# A minibinder against a Megalocytivirus KaiB domain: the surface around a helical tryptophan

The most distinctive residue of this site is a tryptophan on one of the target's helices, with a threonine and a lysine on the neighboring turns and a β-sheet alongside. The target is a KaiB domain-containing protein from Megalocytivirus, possibly just one domain of it, and the binder is a 92-residue minibinder. Every structure and outcome here is computed, and none is measured.

Target: MCDRMYAILYCSAESQHCDRLLQRLSDDAAALVGITVVNVDSADTRLWLQKTRPTVTAVPTLEICYFDGAIDIHVGLDPVCSFLGI

Starting binder: GKYLVPAKIKGKFSSNILAYVELKEDGSWKADILFEPPKGKKSVYFEADPKNENVKVEVEEKDDYYLITVKVKVEVDGEWYNLEATRRVKKQ

Structure prediction before any mutation:
């Protein structure tokens, strides 16, 4: 049984698209399970991203990591909602 | 190879650790660690290697994958957190 997908959602409090996304997630608690939300407004978080994930340059961005090492990245409100089924 | 080892601390909903770990061919490691403490405290980023007393990276090699365990001690606002994450990652 394969259940080793995890997700990181990069958001900013200054983004209307992030606000809409988080509202949709709060309305569908099942979609939020297994998602780690990272707020990119913090300076330390931005430094970590620049070092480890320099291709993450926009919010919202959803990063999906699979057991086999494959990584999918969804950028923008619509692609993220489409992947999450919301 | 480089591996992301996330952990979510249940029960307090706002505490996370994200460790981006590089496993080197000589057996050493390097990690970029982001800790998000609970209750709206600021995130803490730091780099670590085997000389850091507060970070341990343990690697168990299996046939097709590694088990990577990251153990972190971190102090924020006078509170110490002991965090542990283990993840299976496919060998690259």
């Amino acid at each position: 049984m394969c259940d080793r997908m995890y997700a990181i959602l990069y958001c900013s409090a200054e983004s209307q698209h992030c606000d809409r996304l988080l509202q949709r997630l709060s309305d569908d608690a099942a979609a939020l399970v297994g998602i780690t939300v990272v707020n990119v407004d913090s300076a330390d978080t931005r430094l970590w991203l620049q070092k480890t994930r320099p291709t993450v340059t926009a919010v919202p961005t959803l990063e999906i990591c699979y057991f086999d090492g494959a990584i999918d990245i969804h950028v923008g409100l619509d692609p993220v909602c489409s992947f999450l089924g919301i | 190879g480089k591996y992301l080892v996330p952990a979510k601390i249940k029960g307090k909903f706002s505490s996370n650790i994200l460790a981006y770990v590089e496993l080197k061919e000589d057996g050493s490691w390097k990690a970029d660690i982001l800790f998000e403490p609970p209750k709206g405290k600021k995130s803490v980023y730091f780099e670590a290697d085997p000389k850091n007393e507060n970070v341990k990276v343990e690697v168990e090699e299996k046939d097709d994958y590694y088990l990577i365990t990251v153990k972190v001690k971190v102090e924020v606002d006078g509170e110490w957190y002991n965090l542990e994450a283990t993840r299976r990652v496919k060998k690259q």

Each variant is made from the best design so far, the parent, and compared with it.

## The helix face around Trp48

With p.Leu18His and p.Leu34Phe together, predicted binding suffers badly. In the parent, both leucines lie against the target's Trp48, and Leu34 also reaches its Thr45. The variant has no reliable placement on the target, so there are no new contacts to read. A polar histidine and a bulkier phenylalanine could each upset this nonpolar fit.

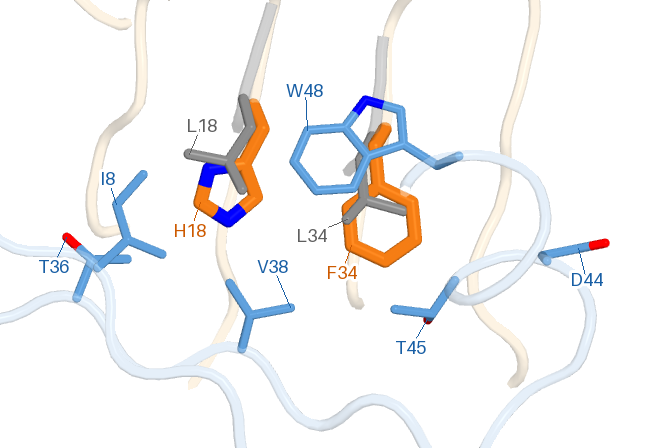
Binder mutations p.Leu18His and p.Leu34Phe near target Thr45 and Trp48, with old side chains gray, new ones orange and target residues blue. Throughout, dashed lines are the polar contacts of just the one model drawn; only those that persist from model to model count as bonds in the text.

The binder with p.Asp32Gln and p.Lys90Arg is predicted to underperform the parent. Gln32 keeps the hydrogen bond from the binder's backbone to target Trp48 but gives up the aspartate's salt bridge to target Lys51. Arg90 stays against target Asp68 and adds packing and a backbone hydrogen bond with Phe67, while binder Leu4 loses hold of target Tyr6. The missing charge pair is a plausible cost, though it is not tested alone.

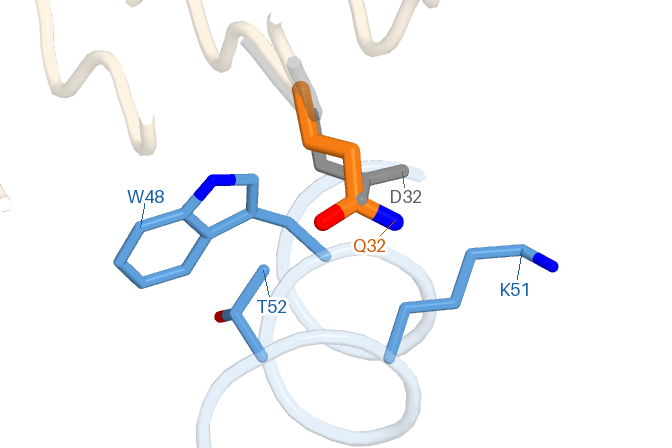
Binder p.Asp32Gln beside target Trp48, Lys51 and Thr52.

Upon p.Tyr20Trp and p.Glu36Gln, the modelled complex forms more readily. Trp20 keeps the tyrosine's contacts with target Thr52 and Arg53 and extends to Trp48. Where Glu36 only grazes the target, Gln36 rests on its Val38 and hydrogen-bonds to the backbone of its Val37. An amide can donate a hydrogen to a backbone carbonyl, which a carboxylate cannot, so either mutation could be helping. Although binder Leu4 loses target Tyr6 and Trp48, this variant becomes the parent.

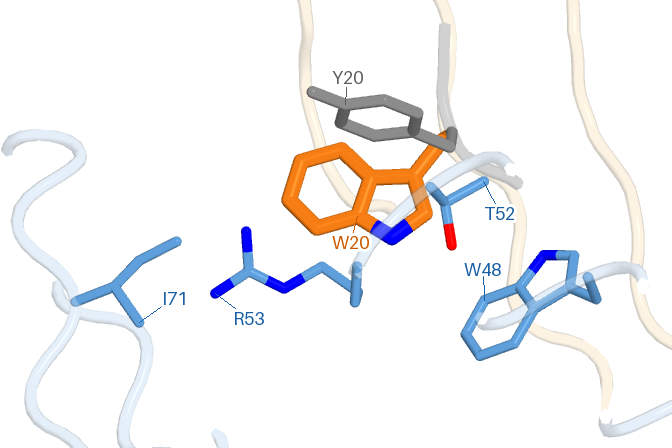
Binder p.Tyr20Trp beside target Trp48, Thr52 and Arg53.

## The rim and the binder's first strand

With p.Lys30Thr and p.Lys90Asn, predicted binding is essentially unaffected. Thr30 removes a positive charge near target Lys51 and makes no lasting contact of its own. Asn90 retains the lysine's contacts with target Phe67 and Asp68 and adds a backbone hydrogen bond to Phe67. Neither lysine seems essential, unless the effects cancel, and the parent stays.

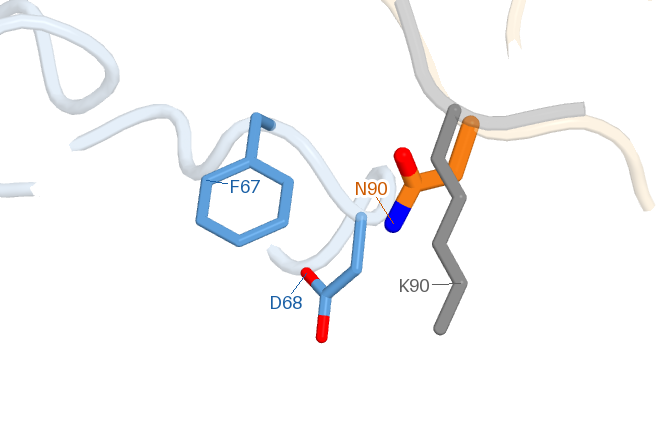
Binder p.Lys90Asn beside target Phe67 and Asp68.

The binder with p.Lys8Arg roughly matches the parent in predicted binding. Lys8 hydrogen-bonds to the backbone of target Ile35 and leans on Thr36, whereas Arg8 finds no steady partner. Those contacts apparently count for little here, and the mutation is not kept.

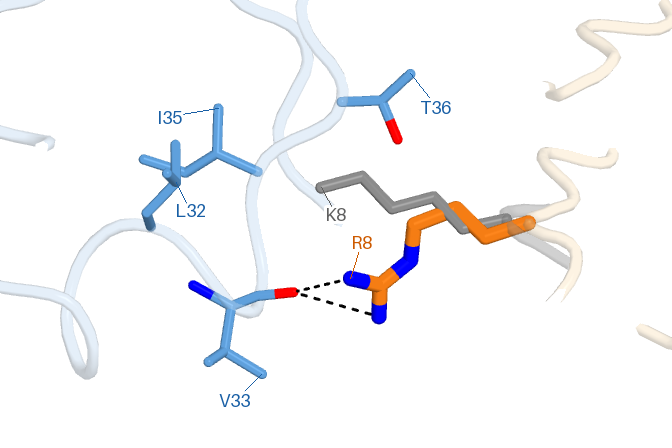
Binder p.Lys8Arg near target Leu32, Ile35 and Thr36.

Upon p.Leu4Met, the complex is predicted to form more readily. Binder Leu4 touches target Ile8, while Met4 lies against the rings of Tyr6 and Trp48. Methionine is unbranched and flexible, and its polarizable sulfur suits aromatic neighbors, which may explain the gain. Binder Asn16 also acquires a hydrogen bond to the backbone of target Val37, though Trp20 slips off the target's Trp48. Met4 is carried forward.

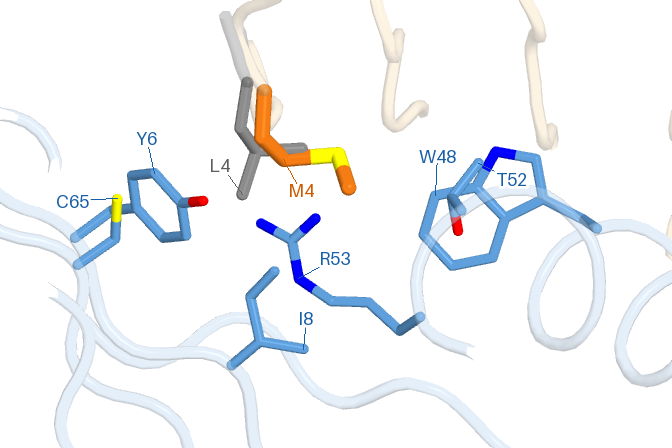
Binder p.Leu4Met among target Tyr6, Ile8 and Trp48.

When p.Lys8Arg is made on this new parent, predicted binding suffers. Here the lysine has no steady target contact, and the arginine hydrogen-bonds to the backbone of target Ile35. The contacts do not explain the loss, and Lys8 stays.

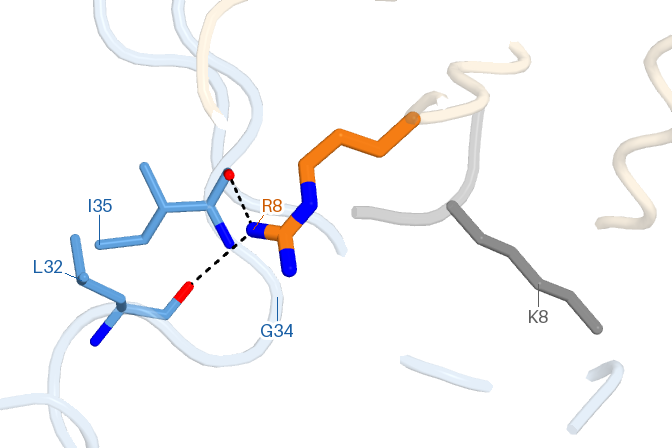
Binder p.Lys8Arg near target Leu32, Gly34 and Ile35.

## The Phe67–Asp68 loop and its surroundings

The binder with p.Ile33Tyr and p.Lys90Glu falls far short of the parent in predicted binding. Binder position 33 only brushes target Trp48 with either side chain. Glu90 keeps a backbone hydrogen bond to target Phe67 but loses the packing against it and brings a negative charge close to Asp68. Binder Asn16 also loses its bond to target Val37. Repulsion is a reasonable suspect, but the tyrosine might equally disturb the binder's own sheet.

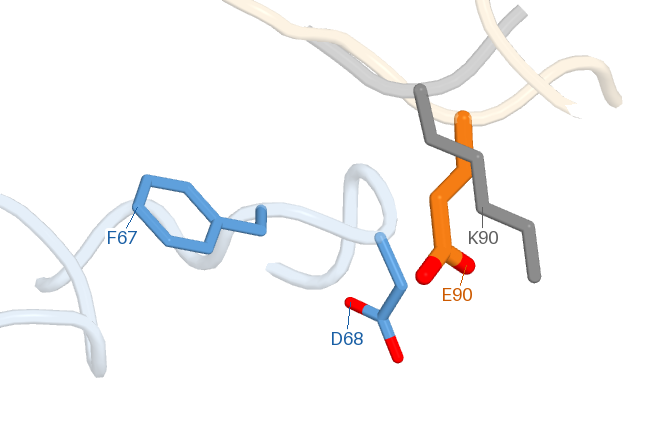
Binder p.Lys90Glu beside target Phe67 and Asp68.

Upon p.Thr86Ser, the modelled complex forms about as readily as before. Binder Thr86 only skims target Asp3, and the serine has no steady contact, so there is presumably little to lose. The parent is unchanged.

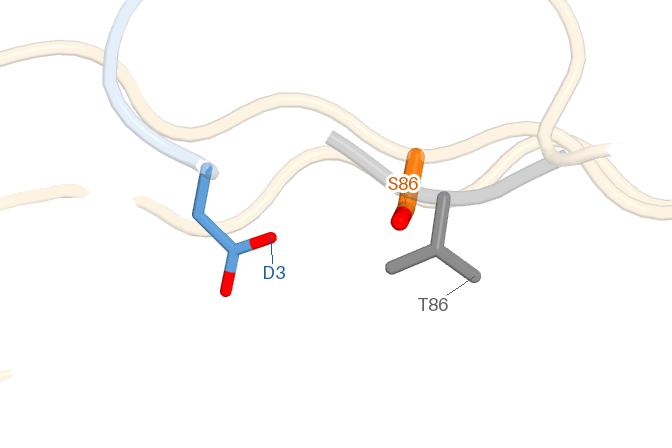
Binder p.Thr86Ser near target Asp3.

With p.Tyr65Asn, predicted binding is again much the same. The asparagine sits against target Phe67 as the tyrosine does, and binder Gln92 picks up a hydrogen bond to the backbone of target Asp68. An aromatic ring appears dispensable here, but with no gain the parent keeps Tyr65.

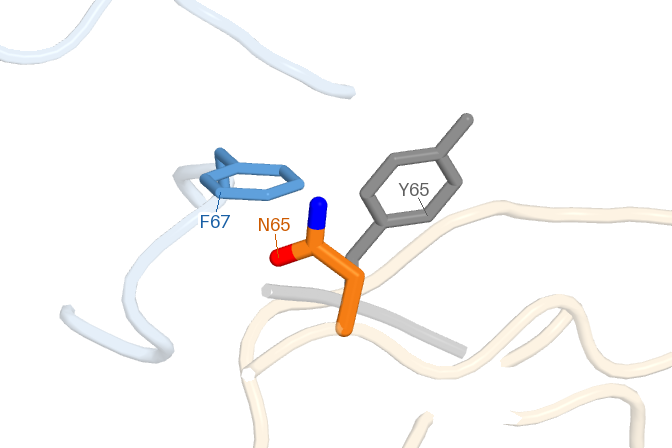
Binder p.Tyr65Asn beside target Phe67.

## The Val37 strand and the adjoining helix

The binder with p.Gln36Arg and p.Tyr45Asp is predicted to underperform the parent by a wide margin. In the parent, Gln36 hydrogen-bonds to the backbone of target Val37 and Asn39, while Tyr45 covers target Asp44, Leu47 and Trp48. The variant cannot be placed with confidence. Aspartate would remove that cover and put a like charge near Asp44, and arginine may be too long for the glutamine's niche. Either could be responsible.

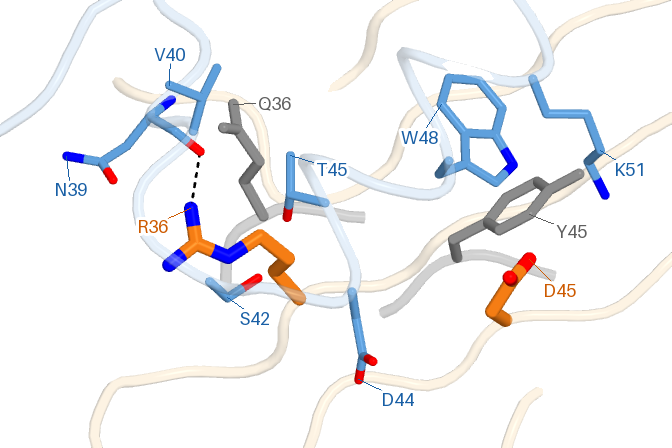
Binder p.Gln36Arg and p.Tyr45Asp near target Asn39, Asp44, Thr45 and Trp48.

Upon p.Asn16Ser and p.Gln36Lys, the modelled complex forms far less readily. The shorter Ser16 loses the asparagine's contact with target Thr36 and its bond to the Val37 backbone. Lys36 still bonds to Val37 but lets go of Val38 and Asn39. The two amides, each able to donate and accept hydrogen bonds, seem well matched to this strand, though their shares cannot be separated.

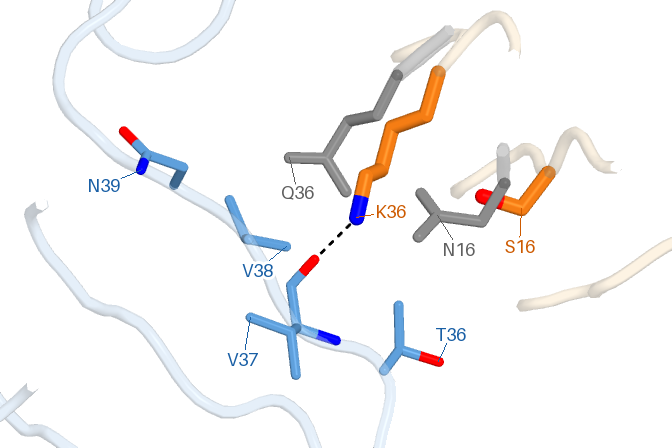
Binder p.Asn16Ser and p.Gln36Lys along target Thr36, Val37, Val38 and Asn39.

## Either side of Trp48

With p.Met4Tyr, predicted binding suffers. Tyr4 keeps target Trp48 and reaches Ile8 and Cys65, but loses Tyr6. Farther off, binder Asn16 and Gln36 lose their hydrogen bonds to the backbone of target Val37 and Asn39, respectively. The rigid ring may be nudging the binder out of position where methionine can adapt, and Met4 stays.

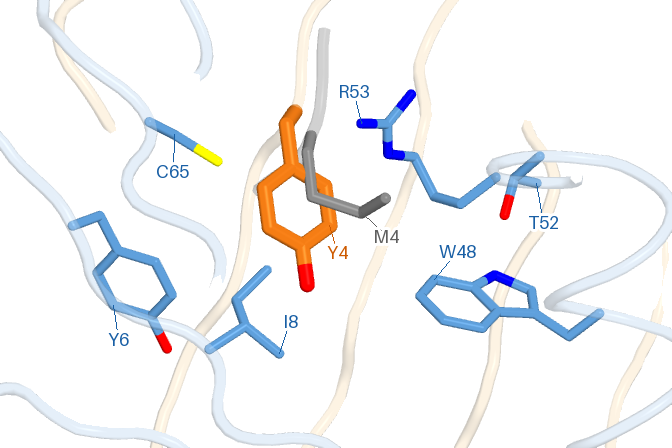
Binder p.Met4Tyr among target Tyr6, Ile8, Trp48 and Cys65.

The binder with p.Trp20Asn and p.Leu34Lys does far worse than the parent in predicted binding. The parent's Trp20 lies over target Thr52 and Arg53, and its Leu34 over Thr45 and Trp48, but no dependable arrangement emerges for the variant. Probably asparagine offers too little surface, or lysine brings charge into a nonpolar contact, or both.

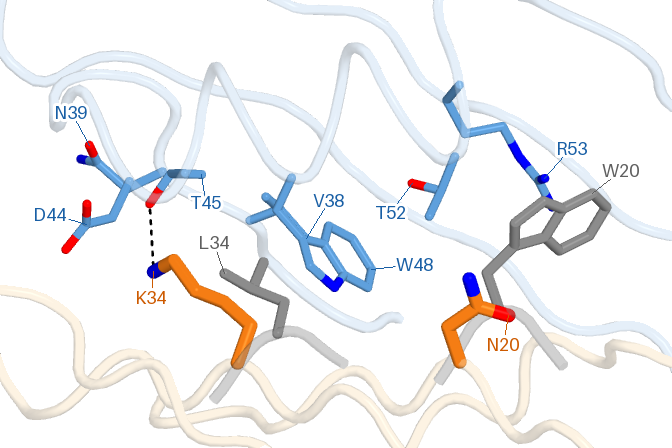
Binder p.Trp20Asn and p.Leu34Lys near target Thr45, Trp48, Thr52 and Arg53.

Upon p.Leu34Tyr alone, the complex is predicted to form far less readily. Once again, replacing the leucine that meets target Thr45 and Trp48 leaves the binder's placement uncertain, and this time no second mutation shares the blame. Taken with the phenylalanine and lysine variants, this suggests a snug space suited to a compact aliphatic side chain.

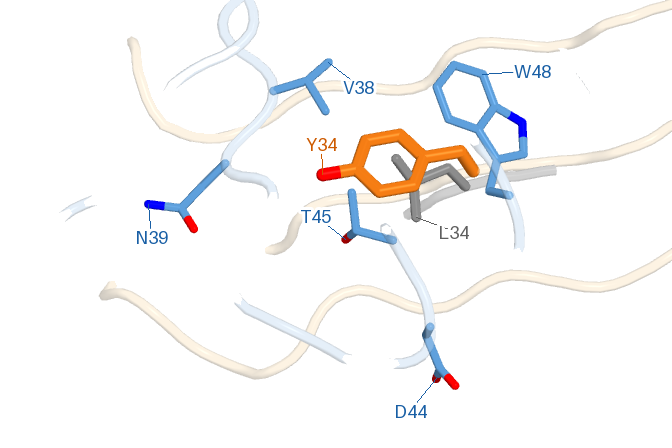
Binder p.Leu34Tyr near target Val38, Thr45 and Trp48.

## The segment from Leu32 to Val37

With p.Lys8Arg and p.Ser14Met together, predicted binding improves. Neither old residue has a steady target contact. Arg8 now hydrogen-bonds to the backbone of target Leu32 and rests on Thr36, while Met14 reaches from a binder loop to target Val37. Since the arginine alone does worse on this same parent, the gain probably depends on the methionine's nonpolar contact, by itself or in concert with Arg8. Met14 is not tested alone, and both are kept.

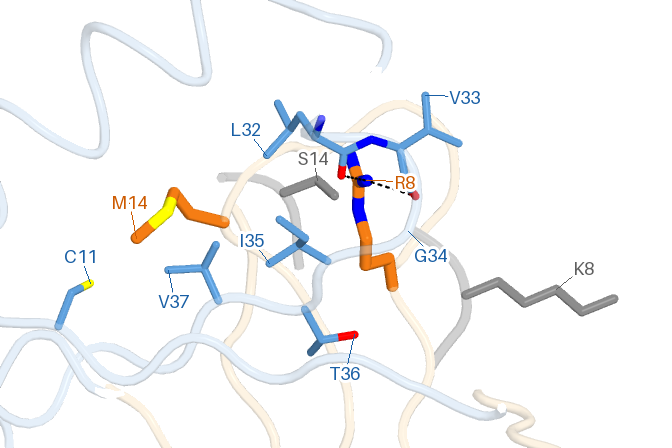
Binder p.Lys8Arg and p.Ser14Met near target Leu32, Thr36 and Val37.

## The assembled interface

That variant is the best overall, carrying p.Leu4Met, p.Lys8Arg, p.Ser14Met, p.Tyr20Trp and p.Glu36Gln. It is predicted to bind far better than the starting design, with a confidently modelled interface.

Final binder: GKYMVPARIKGKFMSNILAWVELKEDGSWKADILFQPPKGKKSVYFEADPKNENVKVEVEEKDDYYLITVKVKVEVDGEWYNLEATRRVKKQ

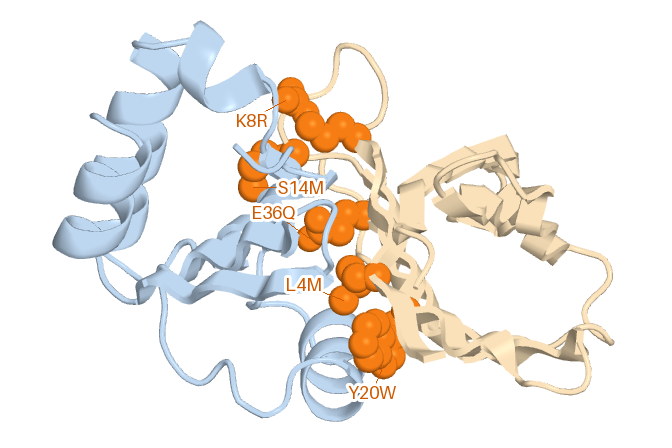
The whole final complex, with the target pale blue, the binder pale orange and side chains that differ from the start as orange spheres.

## What this target wants from a binder

The predictions favor a close nonpolar fit around the target's Trp48, supplied by binder Met4, Leu18, Leu34 and Tyr45, with Trp20 over target Thr52 and Arg53. The clearest evidence comes from single mutations: flexible methionine is preferred to leucine or tyrosine at position 4, and leucine is strongly preferred to tyrosine at 34.

Along the target's Thr36–Asn39 strand, the favored designs have amides at binder positions 16 and 36 to bond with the backbone, and the best adds nonpolar Met14 against target Val37, accompanied by Arg8. An acidic partner for target Lys51 also looks useful, and binder Glu47 provides it in the final model. Binder positions 65 and 86, and perhaps 30, appear tolerant.

The predictions argue against aromatic bulk at binder positions 4 and 34, and against arginine at 8 on its own. Less certainly, because these come from paired mutations, they disfavor polar or charged replacements at 18, 20, 34 and 45, loss of Asp32, serine at 16, long basic side chains at 36, and an acid at 90 facing the target's Asp68.